The site considered here, on a demethylase from Alistipes, posed a problem of fitting an uneven surface. Helices and adjoining loops presented nonpolar side chains alongside acidic groups and exposed backbone, and a binder had to displace water from this mixture without paying more than it recovered. An antibody Fv was edited against this site in steps, each made on the best design so far. All structures and effects on binding were computed, and none was measured.

Target sequence: MAQIVSNEKGFKVIHVETLDMWAIGSPAKCDYCTADMATPDGGYYIAVLNKIYCPQCYKRWLSEACRHPQDAPIEDRNYNTYRQIFYFK

Starting design: VH: EVQLVQSGAEVKKPGSSVKVSCKASGGTQSIRGISWVRQAPGQGLEWMGGIFPLADTINYAQKFQGRVTITADESTSTAYMELSSLRSEDTAVYYCARLLLSPEFRFIWGQGTLVTVSS VL: NFMLTQPHSVSESPGKTVTISCTRSSGSIGKDPLYWYQQRPGSAPTTVIYRANKRPSGVPDRFSGSIDSSSNSASLTISGLKTEDEADYYCQSPSVSGMRLVFGGGTKLTVL

Modelled complex:
């Protein structure tokens, strides 16, 4: 099931599984490398990018990523949209 | 208690178009994740297409590609399905359906809209 | 792309048990979540089983669902049949890779 996950850089990220990906319109292929994101590993919705990466691409992206203050409004808008869709508290 | 409420029954002539609405009610309602399914008299359920929130993704069943248009208006929590170039075999009940996520992960359905195509 | 195949009709007597099958044509039956709907004449479908084997609130426990990997099929089992169970039953899976819904052809249950 979809779960909010933390990271050392403070990006807003949601771990998603097969049914979560269907519900939002993802064909369950990584938006970076096109690998299948089959259960149980799933994928990571990265709100600042509005993209879903497989675990390997997420790990690499996170290691290289830098936060930019200018991105906060779009990150928050994307994140709050999907919080509502996934019914997070 | 999210509910999907559809527009009323319609009688149409061959060659015309019909536009059916589906409104989410009963709380905060994104209309995201709506699928359209039809059922001709005495027949099974047939998926027509759906609108999905990621990048405004819309997918149509191949059978209806070119004749069906699915849209949504988030400000009114309403989705629409328009079917053009109507034929008698398009006579059916048209349903909208949506997946409720967590905890149940089950589909909820609108009440259905009968569209009758006759001369 | 895959298809879901159901028998056209099944029948059984009140008080008995019936099983309705749903066979997936390609890929594993467990790859995508599977749902069962009951539909009475003139009414919208209602969910009786979600995610293969779970019941929504209000659905009697005489309805159950299962998966058989060896035959690549799902089953809806209704025990203690009542005349009110006479309806059409559909299996359905959301196809994640195809971004679509796949329905079985439906099974008419007659309770005699």
């Amino acid at each position: 099931m979809a779960q909010i996950v933390s990271n050392e850089k403070g990006f807003k990220v949601i771990h998603v599984e097969t049914l979560d990906m269907w519900a939002i319109g993802s064909p369950a292929k990584c938006d970076y490398c096109t690998a299948d994101m089959a259960t149980p590993d799933g994928g990571y919705y990265i709100a600042v990018l509005n993209k879903i990466y497989c675990p390997q691409c997420y790990k690499r992206w996170l290691s290289e990523a830098c936060r930019h203050p200018q991105d906060a409004p779009i990150e928050d808008r994307n994140y709050n949209t999907y919080r509502q869709i996934f019914y997070f508290k | 208690e999210v509910q999907l409420v559809q527009s009323g029954a319609e009688v149409k002539k061959p060659g015309s178009s019909v536009k059916v609405s589906c409104k989410a009610s009963g709380g905060t309602q994104s209309i995201r994740g709506i699928s359209w399914v039809r059922q001709a008299p005495g027949q099974g359920l047939e998926w027509m297409g759906g609108i999905f929130p990621l990048a405004d993704t819309i997918n149509y069943a191949q059978k209806f590609q070119g004749r069906v248009t699915i849209t949504a208006d988030e400000s009114t929590s309403t989705a629409y399905m328009e079917l053009s170039s109507l034929r008698s075999e398009d006579t059916a009940v048209y349903y909208c359906a949506r997946l409720l996520l967590s905890p149940e992960f089950r589909f909820i359905w609108g009440q259905g809209t009968l569209v009758t195509v006759s001369s | 792309n895959f298809m879901l195949t159901q028998p056209h009709s099944v029948s059984e007597s009140p008080g008995k048990t019936v099983t309705i099958s749903c066979t997936r044509s390609s890929g594993s039956i467990g790859k995508d979540p599977l749902y069962w709907y009951q539909q009475r004449p003139g009414s919208a479908p209602t969910t009786v089983i979600y995610r293969a084997n779970k019941r929504p609130s209000g659905v009697p426990d005489r309805f159950s669902g299962s998966i058989d990997s060896s035959s690549n099929s799902a089953s809806l089992t209704i025990s203690g049949l009542k005349t009110e169970d006479e309806a059409d039953y559909y299996c359905q899976s959301p196809s994640v890779s195809g971004m679509r819904l796949v329905f079985g052809g439906g099974t008419k249950l007659t309770v005699l």

Numbering is sequential along each chain and follows no antibody scheme. Binder residues are marked VH or VL, and unmarked residues belong to the target.

## Step 1: VH R32L

The edit R32L replaced VH Arg32, which lay in CDR-H1 against the target's helical Ile85. In this variant, predicted binding was far stronger than in the starting design, and the edit was carried forward. Leucine kept the Ile85 contact while CDR-H2 resettled: VH Phe52 reached Ala23, VH Leu54 reached Ile85 and VH Ala55 reached Gly25. VH Pro53 left Ile24 and Ile85, and VH Leu54 lost its backbone hydrogen bond to Ile24. Leucine probably covered this nonpolar patch without the cost of stripping water from a charge.

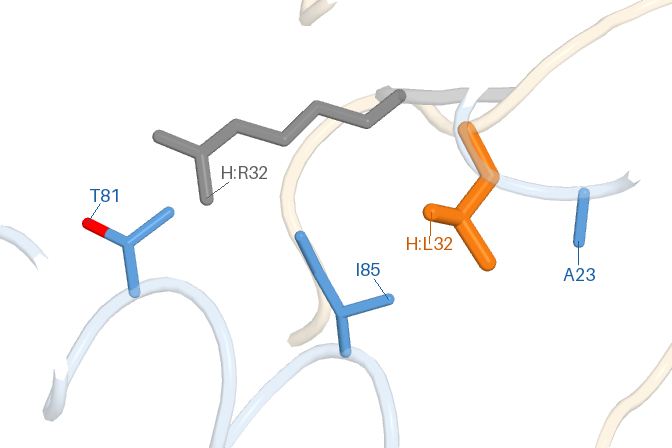
VH R32L is shown with the old side chain in gray, the new one in orange, and target Ala23, Thr81 and Ile85 in blue. The close-ups each come from a single predicted structure, whose polar contacts are dashed; the text counts only contacts that most of the models share.

## Step 2: VH L54V

VH Leu54 in CDR-H2, now resting on Ile85, was shortened to valine. Modelled affinity was maintained relative to the best design so far, and the edit was not kept. Valine still reached Ile85, which suggested that either aliphatic side chain sufficed.

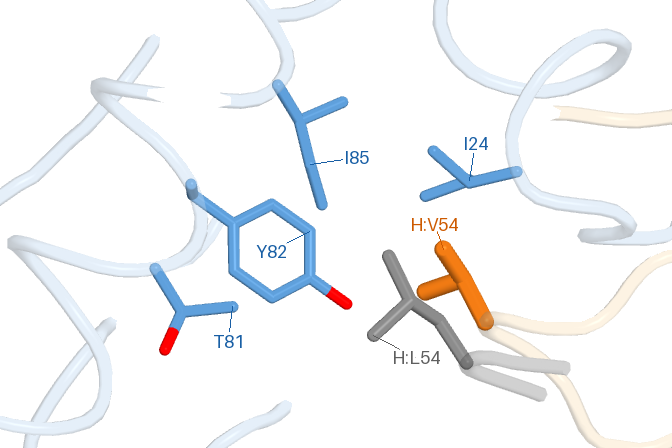
VH L54V is shown beside target Ile24, Tyr82 and Ile85.

## Step 3: VH S30D

Aspartate replaced VH Ser30, a CDR-H1 residue that only grazed Ile85. The edit was expected to lower affinity and was discarded. Aspartate found no lasting partner, and VH Phe52 lost Ala23 and Ile24, although VH Leu54 gained Tyr82. An unpaired charge near the nonpolar patch may have disturbed the neighbouring loop.

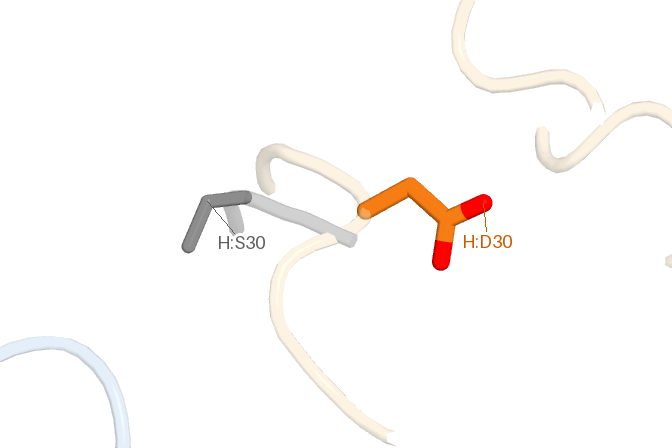
VH S30D is shown with the old binder laid onto the new pose and no target residue near enough to draw.

## Step 4: VH L101I

In CDR-H3, VH Leu101 touched Ala23 and Phe86 and was exchanged for its isomer, isoleucine. The variant was predicted to bind about as strongly as the best design so far, so leucine stayed. Isoleucine held Phe86 and traded Ala23 for Ile85, with scattered gains and losses elsewhere. This patch apparently accepted either branching pattern.

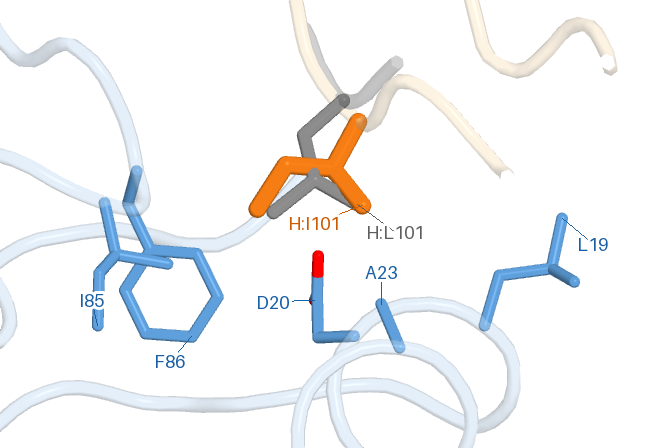
VH L101I is shown among target Ala23, Ile85 and Phe86.

## Step 5: VH Q29F

The edit Q29F put a ring in place of VH Gln29, which brushed Gln84, Ile85 and Tyr87 from CDR-H1. Computed affinity was essentially unchanged, and glutamine was retained. Phenylalanine settled against Gln84, but a contact with a polar residue at the rim probably buried too little nonpolar surface to matter.

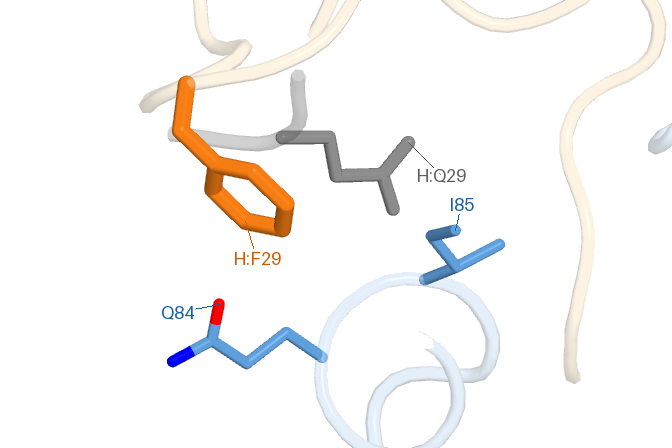
VH Q29F is shown near target Gln84 and Ile85, with the old binder laid onto the new pose.

## Step 6: VL V96Y

VL Val96 in CDR-L3, nestled among Thr18, Trp22 and Ala28, was changed to tyrosine. This edit was expected to lower affinity sharply and was rejected. The complex could not be modelled with confidence, so no new contacts could be assigned. One plausible explanation was that the space between helix and loop could not hold a large ring.

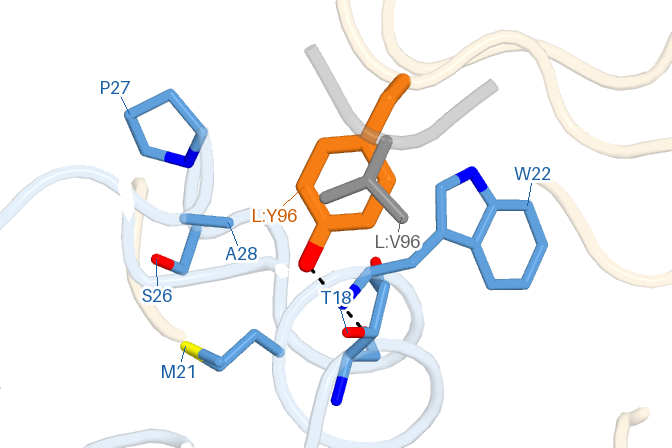
VL V96Y is shown with target Thr18, Trp22, Pro27 and Ala28.

## Step 7: VH F107S

Serine replaced VH Phe107, whose ring met Trp22 from CDR-H3. Predicted binding was far weaker than in the best design so far, and phenylalanine stayed. Serine made no stable contact, and the binder shifted on the target. VH Phe52 lost Trp22 and Ala23 and VH Leu54 lost Ile85, while VH Pro53 moved onto Ile24, Tyr82 and Ile85. The ring seemed both to cover the tryptophan and to steady the binder's orientation.

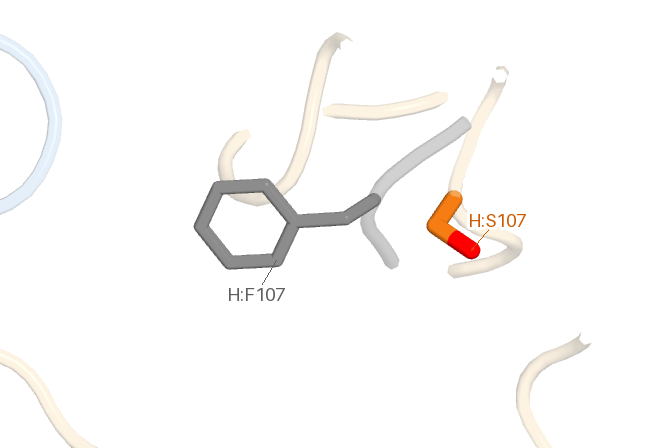
VH F107S is shown with the old binder laid onto the new pose, without any target residue close enough to appear.

## Step 8: VH F52K

VH Phe52 in CDR-H2 spanned Trp22, Ala23, Ile24 and Gly25 before it was changed to lysine. Modelled affinity decreased greatly, and the edit was dropped. Lysine touched the same residues, but VH Leu32 and VH Leu54 lost Ile85, and CDR-H2 returned toward its starting contacts. A flexible, charged chain was probably a poor substitute for a flat ring on this uncharged surface, even with the same neighbours.

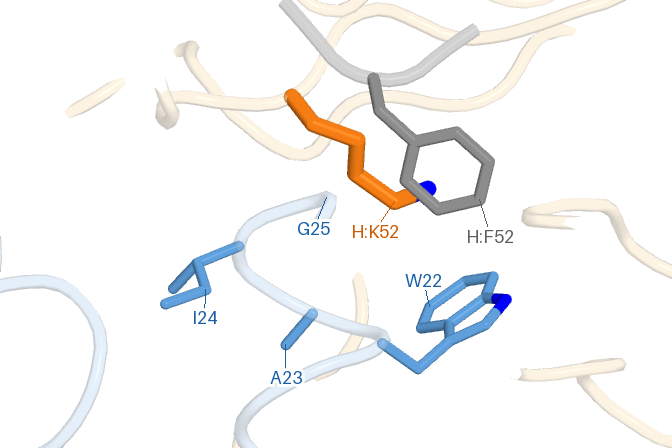
VH F52K is shown against target Trp22, Ala23, Ile24 and Gly25.

## Step 9: VH F105Y

The edit F105Y added a hydroxyl to VH Phe105, which rested on Met1 and Leu19 from CDR-H3. It was expected to raise affinity and became part of the best design so far. Tyrosine preserved those contacts and also lay against Asp20, forming a hydrogen bond with it. Elsewhere, VH Leu54 gained Tyr82 and VL Val96 gained Pro27. The likely advantage was a donor for the carboxylate, obtained without giving up the ring's packing.

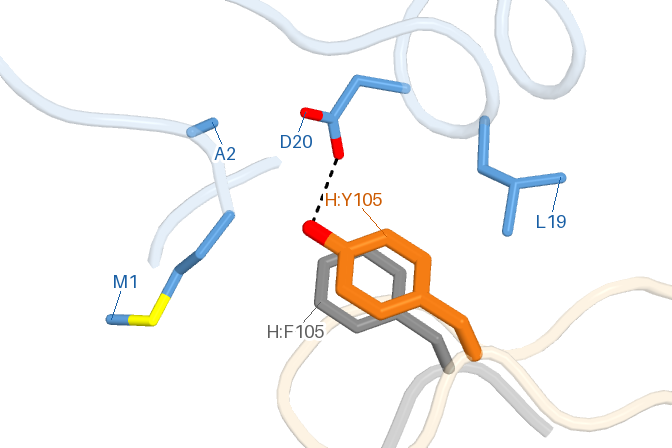
VH F105Y is shown beside target Met1, Leu19 and Asp20.

## Step 10: VH Y105L

VH Tyr105, which touched Met1 and Leu19 and bonded to Asp20, was next changed to leucine. The variant was predicted to bind more weakly than the best design so far, and tyrosine was kept. Leucine held only Leu19, and VL Val96 lost Pro27, although VH Ser102 gained Tyr87. Leucine presumably lacked the reach and the polar group to engage the rest of this patch.

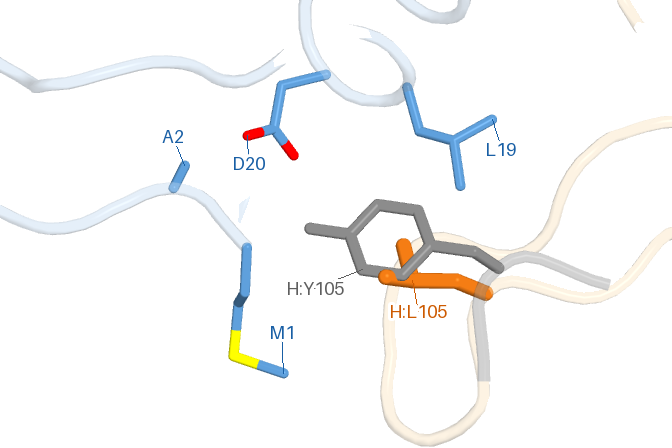
VH Y105L is shown beside target Met1, Leu19 and Asp20.

## Step 11: VL M99Y

Tyrosine replaced VL Met99, which ran along Trp22, Gly25, Ser26 and Pro27 from CDR-L3. Computed affinity fell steeply, and the edit was rejected. Tyrosine kept the loop contacts and formed a hydrogen bond to the backbone of Gly25, but it lost Trp22. VH Phe52 also lost Ile24, and VL Val96 lost Pro27. The new bond apparently could not repay the loss of methionine's pliable fit.

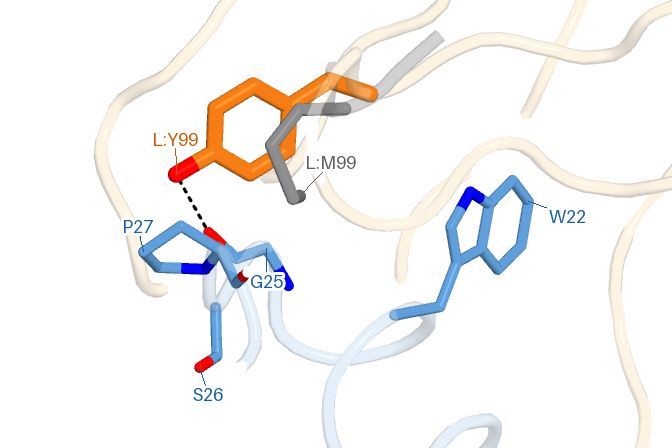
VL M99Y is shown along target Trp22, Gly25, Ser26 and Pro27.

## Step 12: VL S97W

VL Ser97 in CDR-L3, in marginal contact with Pro27, was enlarged to tryptophan. The edit was expected to leave affinity intact and was not adopted. The indole lay against Lys29 and changed no other contact, suggesting an open edge where bulk was tolerated but added little.

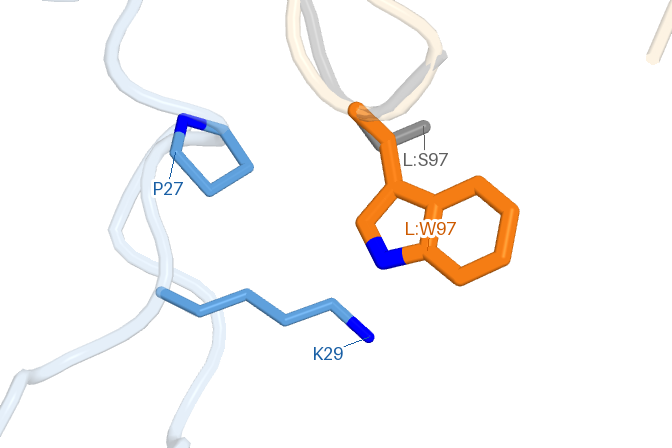
VL S97W is shown near target Pro27 and Lys29.

## Step 13: VH L99V

The edit L99V shortened VH Leu99, a CDR-H3 residue touching Leu19 and Trp22. Predicted binding was about as strong as in the best design so far, which kept its leucine. Valine retained Trp22 and exchanged Leu19 for Ala23, while VH Leu54 lost Tyr82. One nonpolar contact on the helix seemed to substitute for another.

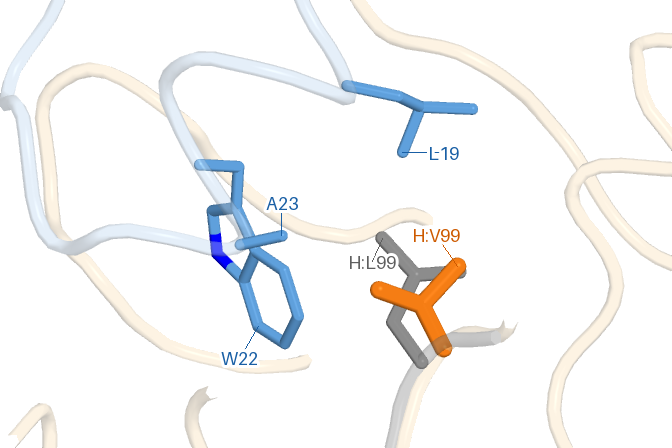
VH L99V is shown against target Leu19, Trp22 and Ala23.

## Step 14: VH S102T

Threonine replaced VH Ser102, which skimmed Met1 and Phe86 from CDR-H3. Modelled affinity increased over the best design so far, and the edit was carried forward. Threonine itself only brushed Tyr87, but VH Pro103 now met Met1 and Tyr87 and VH Leu99 reached Ala23, while VH Phe52 lost Ile24. The benefit was probably indirect, with the branched side chain favoring a loop shape that placed its neighbours better.

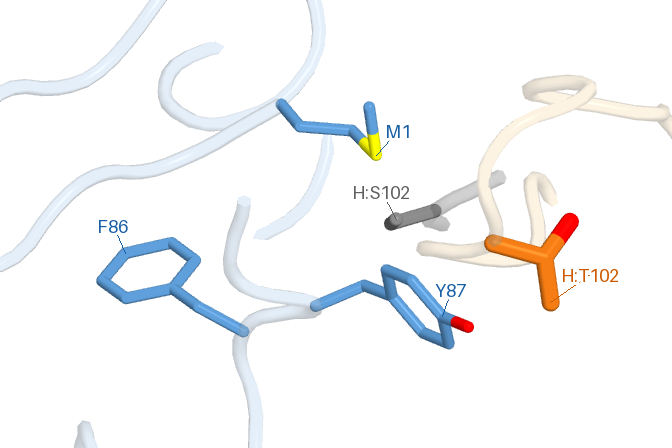
VH S102T is shown near target Met1, Phe86 and Tyr87.

## Step 15: VH Y105L

The edit Y105L was repeated with VH Thr102 in place. Here VH Tyr105 lay against Leu19 and Asp20, with hydrogen bonds to Asp20 and the backbone of Met1. The edit was again expected to lower affinity and was discarded. Leucine retained only Leu19, VH Leu99 lost Ala23, and VL Arg51 lost a salt bridge with Glu17. The recurrence suggested that tyrosine's polar contacts mattered in both backgrounds.

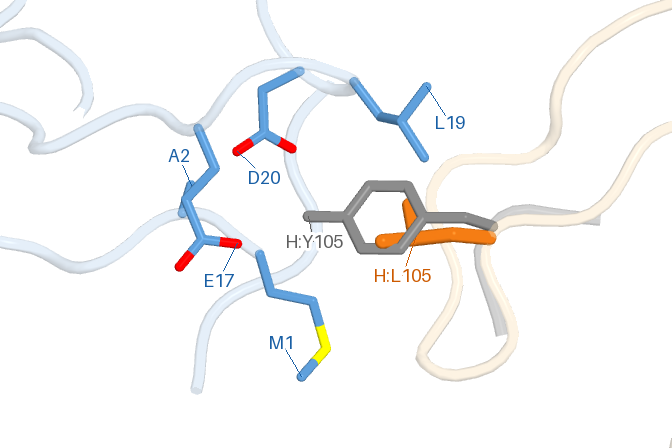
VH Y105L is shown with target Met1, Glu17, Leu19 and Asp20.

## Step 16: VL R51K

VL Arg51 in CDR-L2, which paired with Glu17 and touched Leu19, was changed to lysine. Computed binding matched that of the best design so far, and arginine remained. Lysine preserved both interactions, while VH Tyr105 gained a hydrogen bond to Glu17 and VL Met99 lost Ser26. Either long, positive side chain appeared able to serve.

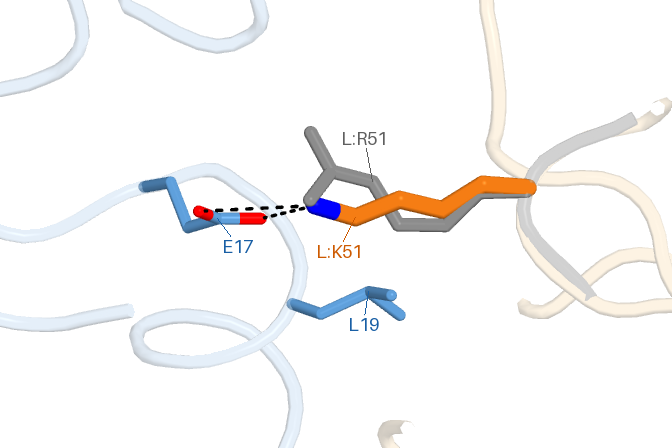
VL R51K is shown beside target Glu17 and Leu19.

## Step 17: VH Y105F

The edit Y105F removed the hydroxyl of VH Tyr105, which bonded to Asp20 and the Met1 backbone while resting on Leu19. Predicted affinity decreased greatly, and tyrosine was retained. Phenylalanine touched the same residues without the hydrogen bonds. Nearby, VH Leu99 lost Ala23, VH Leu101 lost Ile85 and VH Pro103 lost Tyr87, so the hydroxyl probably helped to anchor CDR-H3 as a whole. The contacts did not clearly explain why this cost more than the change to leucine.

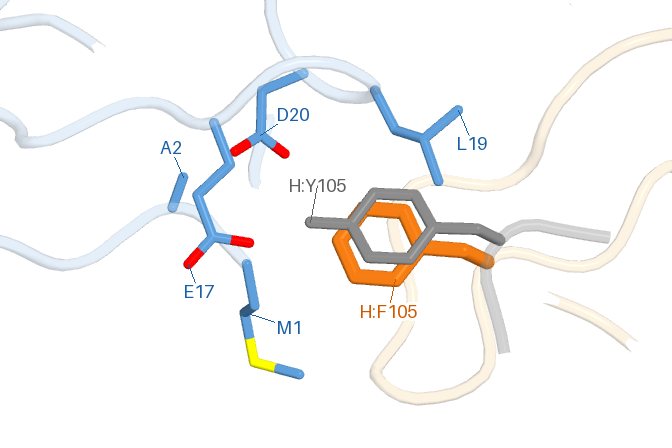
VH Y105F is shown with target Met1, Glu17, Leu19 and Asp20.

## Step 18: VH L32F

Phenylalanine replaced VH Leu32, which by now touched both Ala23 and Ile85. The edit was expected to lower affinity, and leucine stayed. The ring kept only Ile85. VH Gly33 lost its backbone hydrogen bond to Ala23, VH Ile31 lost Ile85, and CDR-H2 regained its starting contacts with Ile24 while VH Ala55 left Gly25. Like arginine, phenylalanine may have been too large to let CDR-H1 sit close to the target.

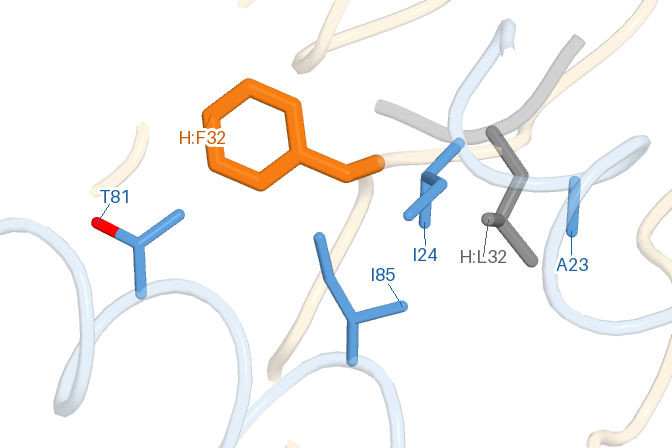
VH L32F is shown among target Ala23, Ile24, Thr81 and Ile85.

## The resulting design and the preferences of the site

The best design overall carried VH R32L, F105Y and S102T. It was predicted to bind far better than the starting design, and its interface was modelled with confidence.

Final design: VH: EVQLVQSGAEVKKPGSSVKVSCKASGGTQSILGISWVRQAPGQGLEWMGGIFPLADTINYAQKFQGRVTITADESTSTAYMELSSLRSEDTAVYYCARLLLTPEYRFIWGQGTLVTVSS VL: NFMLTQPHSVSESPGKTVTISCTRSSGSIGKDPLYWYQQRPGSAPTTVIYRANKRPSGVPDRFSGSIDSSSNSASLTISGLKTEDEADYYCQSPSVSGMRLVFGGGTKLTVL

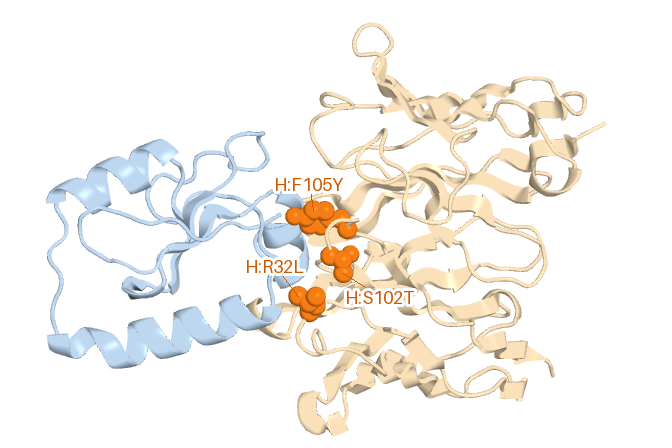
The whole final complex is shown with the target in pale blue, the binder in pale orange, and the side chains that differ from the start as orange spheres.

The predictions favored a close, nonpolar cover over the helical Leu19, Trp22 and Ala23 and the nearby Ile85. Around Trp22, they favored aromatic rings at VH 52 and VH 107, a compact valine at VL 96 and a flexible methionine at VL 99. Against Ala23 and Ile85, VH 32 was best served by leucine, while VH 54, VH 99 and VH 101 each accepted another aliphatic residue. Beside this core, the preference was for tyrosine at VH 105, bonded to Asp20 and the Met1 backbone, and for threonine at VH 102. Either arginine or lysine suited VL 51, opposite Glu17.

The predictions disfavored the charged residues tried at VH 30, VH 32 and VH 52, the loss of the ring at VH 107 or of the hydroxyl at VH 105, and aromatic bulk at VH 32, VL 96 and VL 99. Large rings at the rim, at VH 29 and VL 97, brought no predicted gain. An added hydrogen bond was favored where it preserved the existing packing, and disfavored where it came at the expense of contact with Trp22.